The target is XCC3453, a small UPF0250 family protein from Xanthomonas campestris pv. campestris. The site lies mainly on its beta strands, with neighboring loops and part of a helix at the rim.

Target sequence: MEISSDNPDHGFQFPGTFELSAMGTAERGLETELPRLLAATGVELLEESISWKHSSSGKYVSVRIGFRADTREQFDSAHQALREHPEVKWTL

The binder is a 123-residue nanobody that starts as: EVQLVESGGGLVQPGRSLTLSCAASGFTFSDNAMGWYRQAPGKQRELVAAIFDDLTMYADSVKGRFTISRDNAKNSIYLQMNSLRPEDTALYYCAKFRPNNKNLGYESAAEYWGQGTQVTVSS

Structure prediction before any mutation:
């Protein structure tokens, strides 16, 4: 079932290589936990593409994760996993 | 009375650059995530870039070409747009995000909008 008709990534081609970003609370282990969550959804992580940056205040971290997805369903599941994490504030 | 006022749009040739500005008032600027969306004729609004504190996020279509920044002393965010292409032609909106809508790719993530500034890249 399609969740949204205004999904901003509706033009993606599959299989393909993608990147998701999440920003959340620092010092919660997001740098290691979020890549593990993505891998658990079945996507193939591009390990060398994983990076993070802390805000200058030290309160927040942004995590970028590159991955390969074979289907739209795999991509949507990966994004959902990041979005559902209680310490994640924003995703893209 | 939240106000977001965009400026800096215009007509430019492909390959050129523009800088957009958004002046904000009516809220505690430094505590809020803000960003830029754009809407081409006949299309849905799409995220371009977002910023919170000094952390940034970008749509894939603009990575490496566009840079979002903020100046808390001026209550402003900016969008530096380099290497402009005809497909960047759109009405560009400044947005203030809701704290509870996590997916910035949906326009429902924004709670306040400016009136927009037009960018036209002619080819």

Every structure and effect described here is a computational prediction, without experimental confirmation. Residues are numbered sequentially along each chain, not by an antibody scheme.

At the start, the binder's CDR2 loop covers target Met23, Tyr60 and the serines from Ser55 to Ser57, while CDR3 runs beside target Lys89, Trp90 and Thr91. All edits are in the binder, and each design is compared with the baseline, the best design up to that point.

Is the R98P/L104F design a weaker or stronger partner for the target? Much weaker, the prediction says. In CDR3, Arg98 only grazes target Trp90, and proline makes no lasting contact. Phe104 still rests on Trp90 as leucine does, but the pose shifts, and binder residues 102 and 104 lose their backbone hydrogen bonds with target Thr91. Either a rigid proline or a bulky ring could upset that pairing.

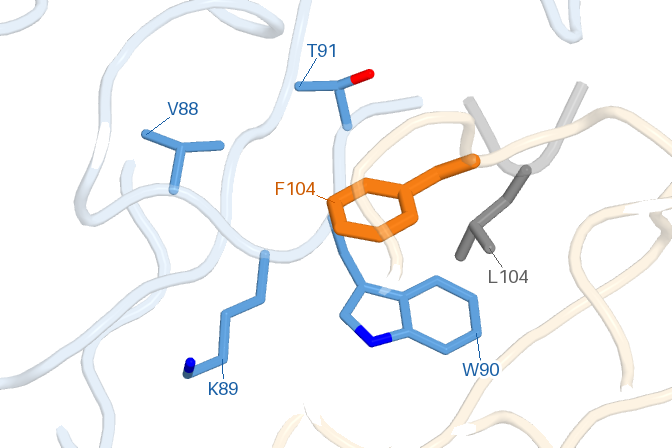
L104F is shown with the old side chain in gray, the new one in orange, and target Val88, Lys89, Trp90 and Thr91 in blue. In every panel, a dashed line is a polar contact in that particular model; the text counts only contacts that most of the models share.

Is K102D/N103K a neutral change as far as binding goes? No, it is predicted to be detrimental. Lys102 in CDR3 hydrogen-bonds to the backbone of target Arg83, His85 and Val88, whereas Asp102 merely brushes target Lys89 in a shifted pose. Lysine's positive tip suits backbone carbonyl oxygens, and a short acid is probably a poor substitute. Binder residue 103 lies against Arg83 before and after, though its new charge may share the blame.

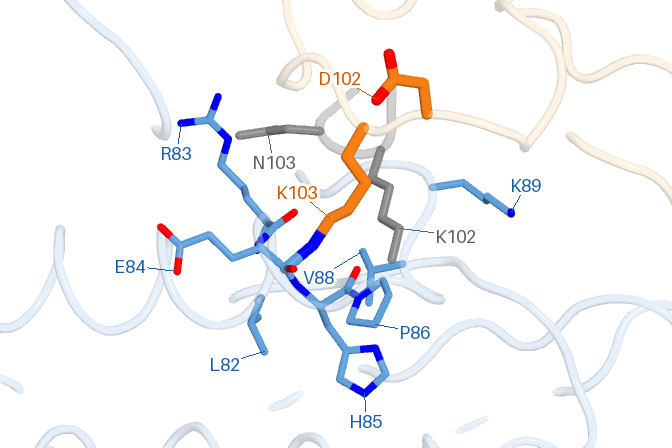
K102D/N103K is shown near target Arg83, His85, Val88 and Lys89, with the old binder laid onto the new pose.

Can I order M57S/L104M without worrying about losing binding? No, binding is expected to drop. Met57 in CDR2 spreads across target Ser21, Ala22, Met23 and Leu92, a patch that little serine hardly reaches. Met104 keeps the backbone bond with target Thr91 but gives up leucine's contact with Trp90, and the pose moves. Both edits remove nonpolar packing, so either could be responsible.

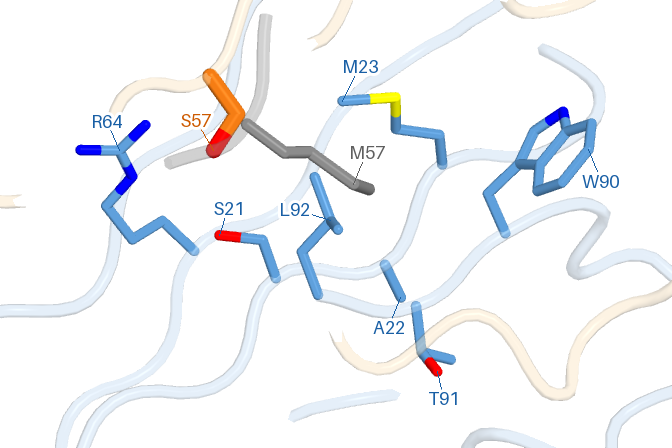
M57S is shown beside target Ser21, Ala22, Met23, Arg64 and Leu92.

Does D54A make a weaker or stronger partner? Far weaker, as modelled. Asp54 in CDR2 sits against target Ser55 and Ser56 and hydrogen-bonds to the Ser56 backbone. Alanine has no polar side chain to offer and only skims the surface. Binder Asp53 picks up bonds to Ser56, apparently without making up the loss. This lone edit suggests that Asp54 anchors the binder on the serine loop.

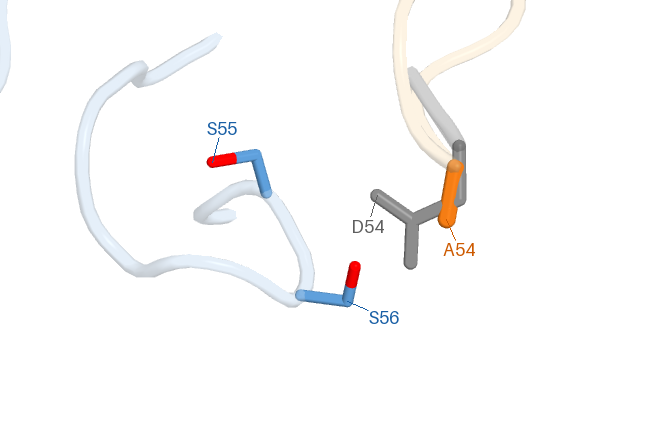
D54A is shown next to target Ser55 and Ser56.

Is N101G neutral for binding? No, it is computed to be beneficial, and it joins the baseline. Asn101 in CDR3 scarcely meets target Trp90, while Gly101 forms a backbone hydrogen bond with target Lys89. Binder Lys102 also bonds to that backbone, giving up its packing on target Val88 and Lys89. Glycine's flexibility may let the loop lie more closely along the strand.

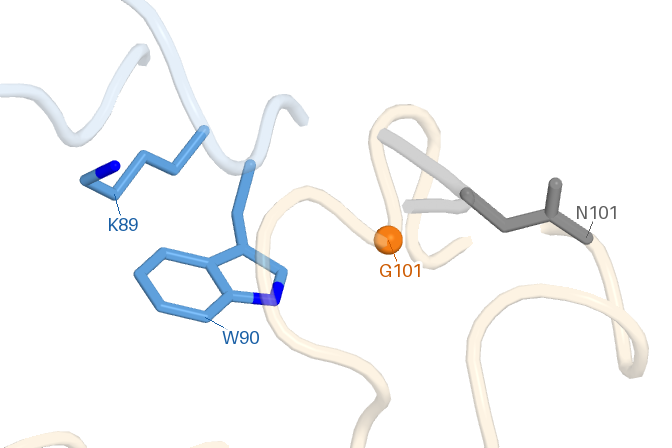
N101G is shown with target Lys89 and Trp90.

Can I add D53E/F97V without losing binding? Yes, predicted binding improves, and both edits are carried forward. Glu53 in CDR2 keeps aspartate's hydrogen bonds to target Ser55 and Ser57, though not the one to the Ser56 backbone. In CDR3, Val97 settles against target Trp90, which phenylalanine only grazes. A better fit at the tryptophan is plausible, but so is a benefit from the longer acid.

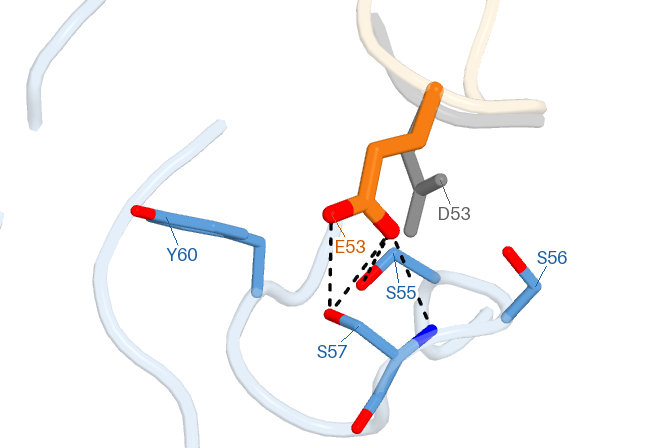
D53E is shown among target Ser55, Ser56, Ser57 and Tyr60.

Is the D54N/G105P design a weaker or stronger partner? Much weaker, by prediction. Asn54 preserves the contacts with target Ser55 and Ser56 but loses a backbone bond to Lys53. Nearby, binder Thr56 loses its backbone bond to target Arg64, and CDR2 packing thins. Residue 105 in CDR3 has little contact as either glycine or proline. The cause could be the missing negative charge, a stiffened CDR3, or both.

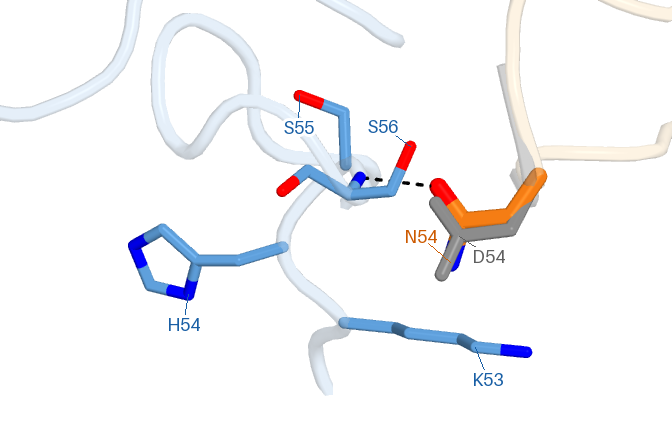
D54N is shown alongside target Lys53, His54, Ser55 and Ser56.

Is P99R/G101Y a neutral change? Yes, about neutral in the prediction, so the baseline stays. Binder residue 99 remains at the fringe of target Trp90. Tyr101 hydrogen-bonds to target Glu2, while the backbone bonds from binder residues 101 and 102 to target Lys89 disappear. New contacts may offset that loss, so glycine is not the only workable residue here.

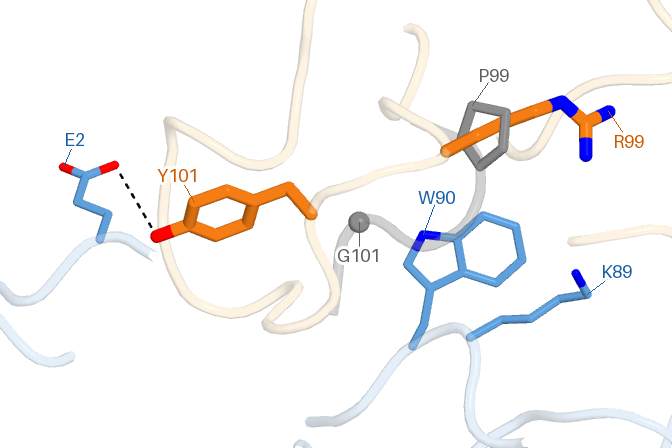
P99R/G101Y is shown with target Glu2, Lys89 and Trp90.

Can I order M57K and count on keeping binding? No, modelled binding falls. Lys57 hydrogen-bonds to target Ser21 and Ser62 and still touches Met23, but it lacks methionine's packing on Ala22 and Leu92 and brings a positive charge close to target Arg64. The added hydrogen bonds seem not to repay the repulsion and the lost nonpolar contact.

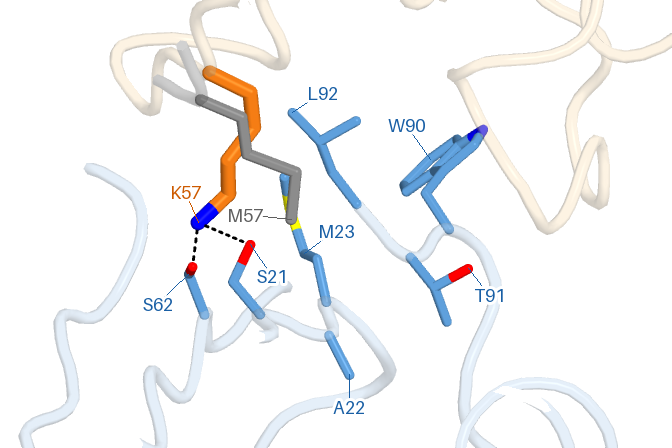
M57K is shown near target Ser21, Ala22, Met23, Ser62 and Leu92.

Does L55I/G101Y give a weaker or stronger partner? Far weaker, as computed. Leu55 in CDR2 nestles among target Met23, Lys53, Ser55, Tyr60, Val61 and Ser62. Isoleucine, which branches nearer the backbone, misses Tyr60 and Val61. Tyr101 exchanges the backbone bond with target Lys89 for one to Trp90. Since G101Y is tolerated alongside P99R, suspicion falls on isoleucine's shape, although L55I is not tested alone.

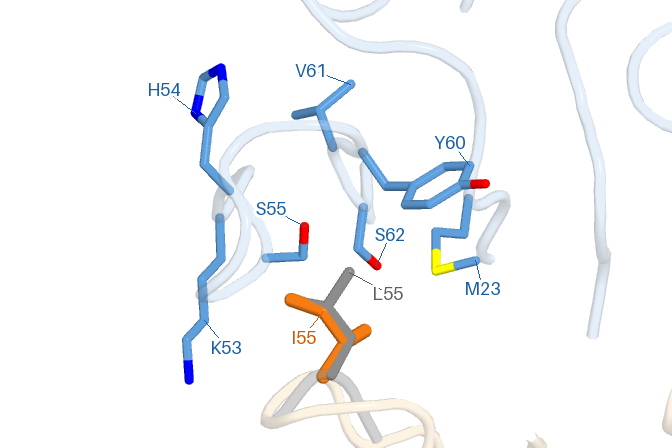
L55I is shown amid target Met23, Lys53, Ser55, Tyr60, Val61 and Ser62.

Is R98I/K102T neutral as far as binding goes? No, it is expected to hurt. The backbone bonds survive, from binder residue 98 to target Trp90 and from residue 102 to target Lys89 and Thr91. Threonine, however, does not reach the backbone of target Arg83, His85 and Val88 as lysine does. That loss is the most visible explanation, though removing binder Arg98 may also matter.

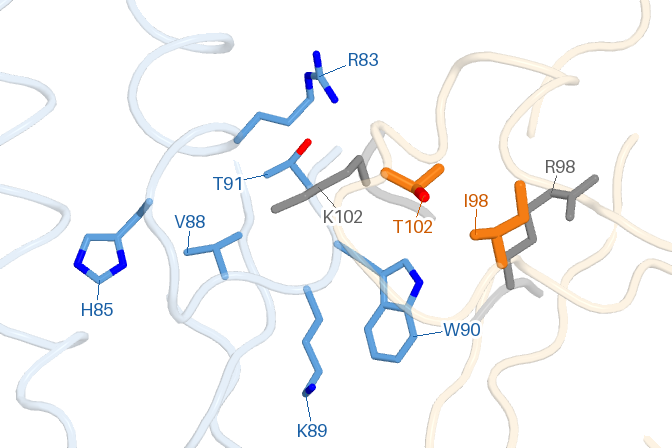
R98I/K102T is shown with target Arg83, His85, Val88, Lys89, Trp90 and Thr91.

Can I use K102G/N103P without giving up binding? No, binding is predicted to decline. Gly102 keeps the backbone pairing with target Lys89 and Thr91, and Pro103 leans on target Arg83 more than asparagine does, but lysine's side-chain bonds are gone again. Aspartate, threonine and glycine at this position all accompany a decline, which points toward the lysine even though each comes with another edit.

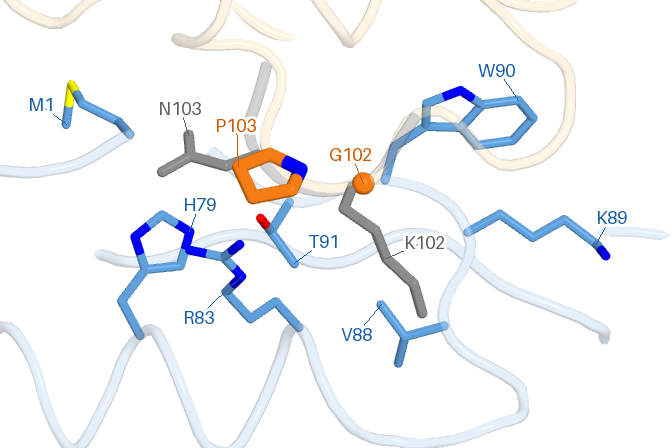
K102G/N103P is shown beside target His79, Arg83, Val88, Lys89 and Thr91.

Is the A33M/F52I design a weaker or stronger partner? Stronger, according to the prediction, and it becomes the baseline. Ala33 in CDR1 touches only target Trp90, while methionine also reaches Met23. In CDR2, Phe52 contacts both of those and target Tyr60, while isoleucine keeps just Tyr60. Binder Asp54 gains a salt bridge with target Lys53, and binder Val97 leaves Trp90. One side chain grows as the other shrinks, so the pair may share this hydrophobic surface more comfortably.

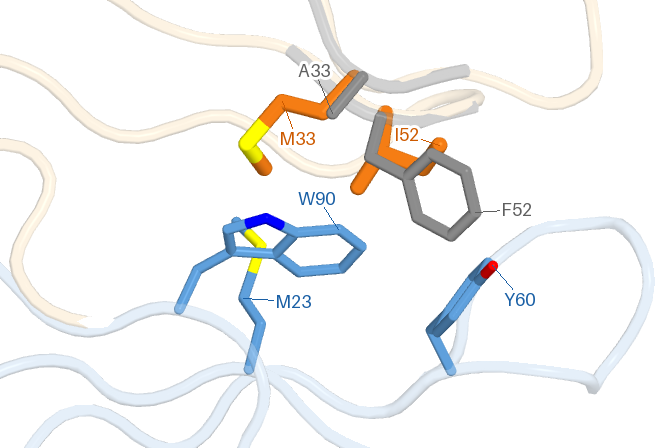
A33M/F52I is shown against target Met23, Tyr60 and Trp90.

Is L55Y/G101P a neutral change? No, it is modelled as highly detrimental. Tyr55 finds hydrogen bonds to target Ser62 and Arg64 but abandons leucine's contacts with Lys53, Ser55, Tyr60 and Val61, and binder Asp54 loses its salt bridge. Pro101, which has no backbone NH, rests on target Trp90 without glycine's bond to Lys89. An oversized ring and a constrained loop could both contribute.

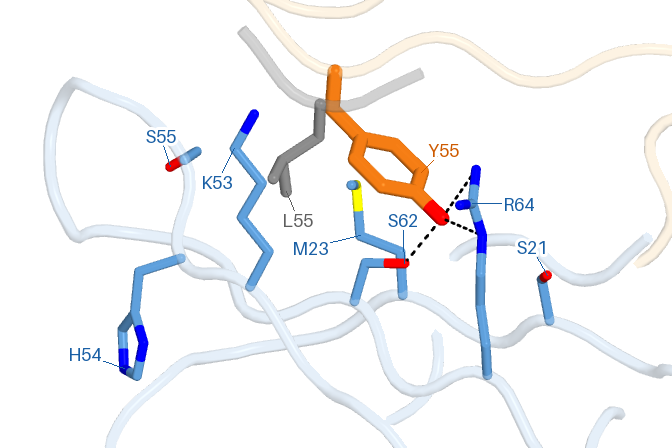
L55Y is shown near target Met23, Lys53, Ser55, Ser62 and Arg64.

Can I order P99R/Y106D without worrying about binding? Yes, predicted binding holds about steady, and the baseline is unchanged. Arg99, like proline, only brushes target Lys89 and Trp90. Tyr106 in CDR3 lies against target Pro8, while aspartate has no stable partner. That outlying contact appears to contribute little.

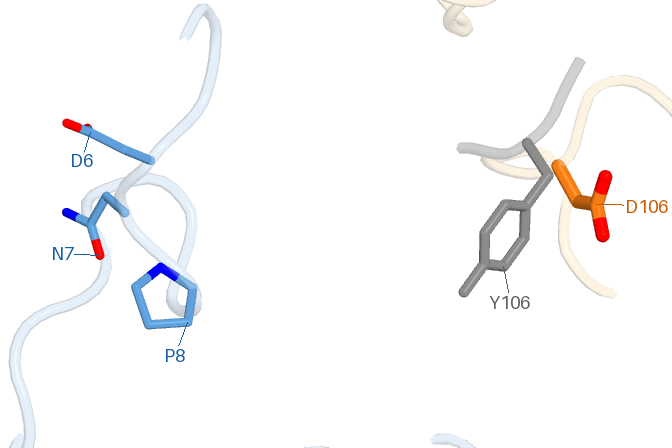
Y106D is shown with target Asp6, Asn7 and Pro8.

Does L55A make the partnership weaker or stronger? Weaker, as predicted. Of leucine's contacts, alanine retains only target Met23. Next door, binder Asp54 loses its salt bridge and backbone bond to target Lys53. This single edit suggests that leucine both fills its hollow and helps hold its neighbor in place.

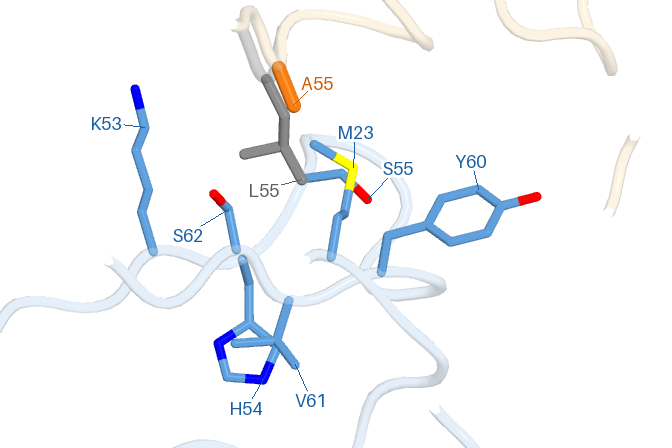
L55A is shown among target Met23, Lys53, Ser55, Tyr60, Val61 and Ser62.

Is N103S neutral for binding? Yes, it is computed to be roughly neutral, and it is not kept. Asparagine and serine both make only glancing contact with target His79, Arg83 and Thr91, so swapping one small polar side chain for another probably has little to disturb.

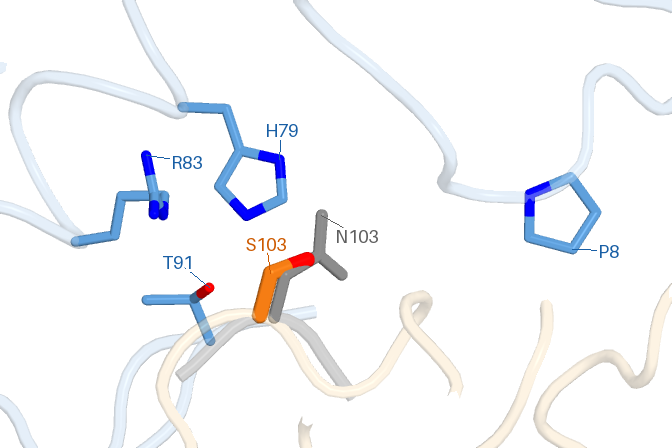
N103S is shown near target Pro8, His79, Arg83 and Thr91.

The best design overall is A33M/F52I/D53E/F97V/N101G. Its interface is predicted with confidence, and it is expected to be a far better partner than the starting nanobody.

Final sequence: EVQLVESGGGLVQPGRSLTLSCAASGFTFSDNMMGWYRQAPGKQRELVAAIIEDLTMYADSVKGRFTISRDNAKNSIYLQMNSLRPEDTALYYCAKVRPNGKNLGYESAAEYWGQGTQVTVSS

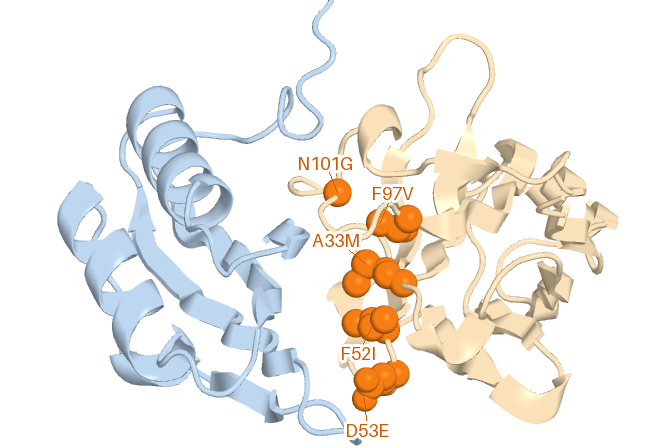
The whole final complex is shown with the target in pale blue, the binder in pale orange, and side chains that differ from the start as orange spheres.

The predictions favor a binder that grips this target with both CDR2 and CDR3. In CDR2, they favor acids at the target's serine loop: Glu53 to accept hydrogen bonds, and especially Asp54, which also pairs with target Lys53. Against the strands they favor well-fitted nonpolar side chains, namely binder Leu55 and Met57, with Met33 and Ile52 together covering target Met23, Tyr60 and Trp90. Glu53 and Val97 likewise have support only as a pair.

In CDR3, they favor a backbone that pairs with target Lys89 and Thr91, with a flexible Gly101, a long, positive Lys102 reaching the backbone around target Arg83, and Leu104 on target Trp90. Binder positions 99, 103 and 106 look more forgiving. The predictions argue against removing the acid at binder position 54, shrinking or reshaping Leu55, putting a polar or positive residue at 57, or shortening Lys102. New prolines in CDR3 also call for caution, since every design with one fares worse, though always in the company of another edit.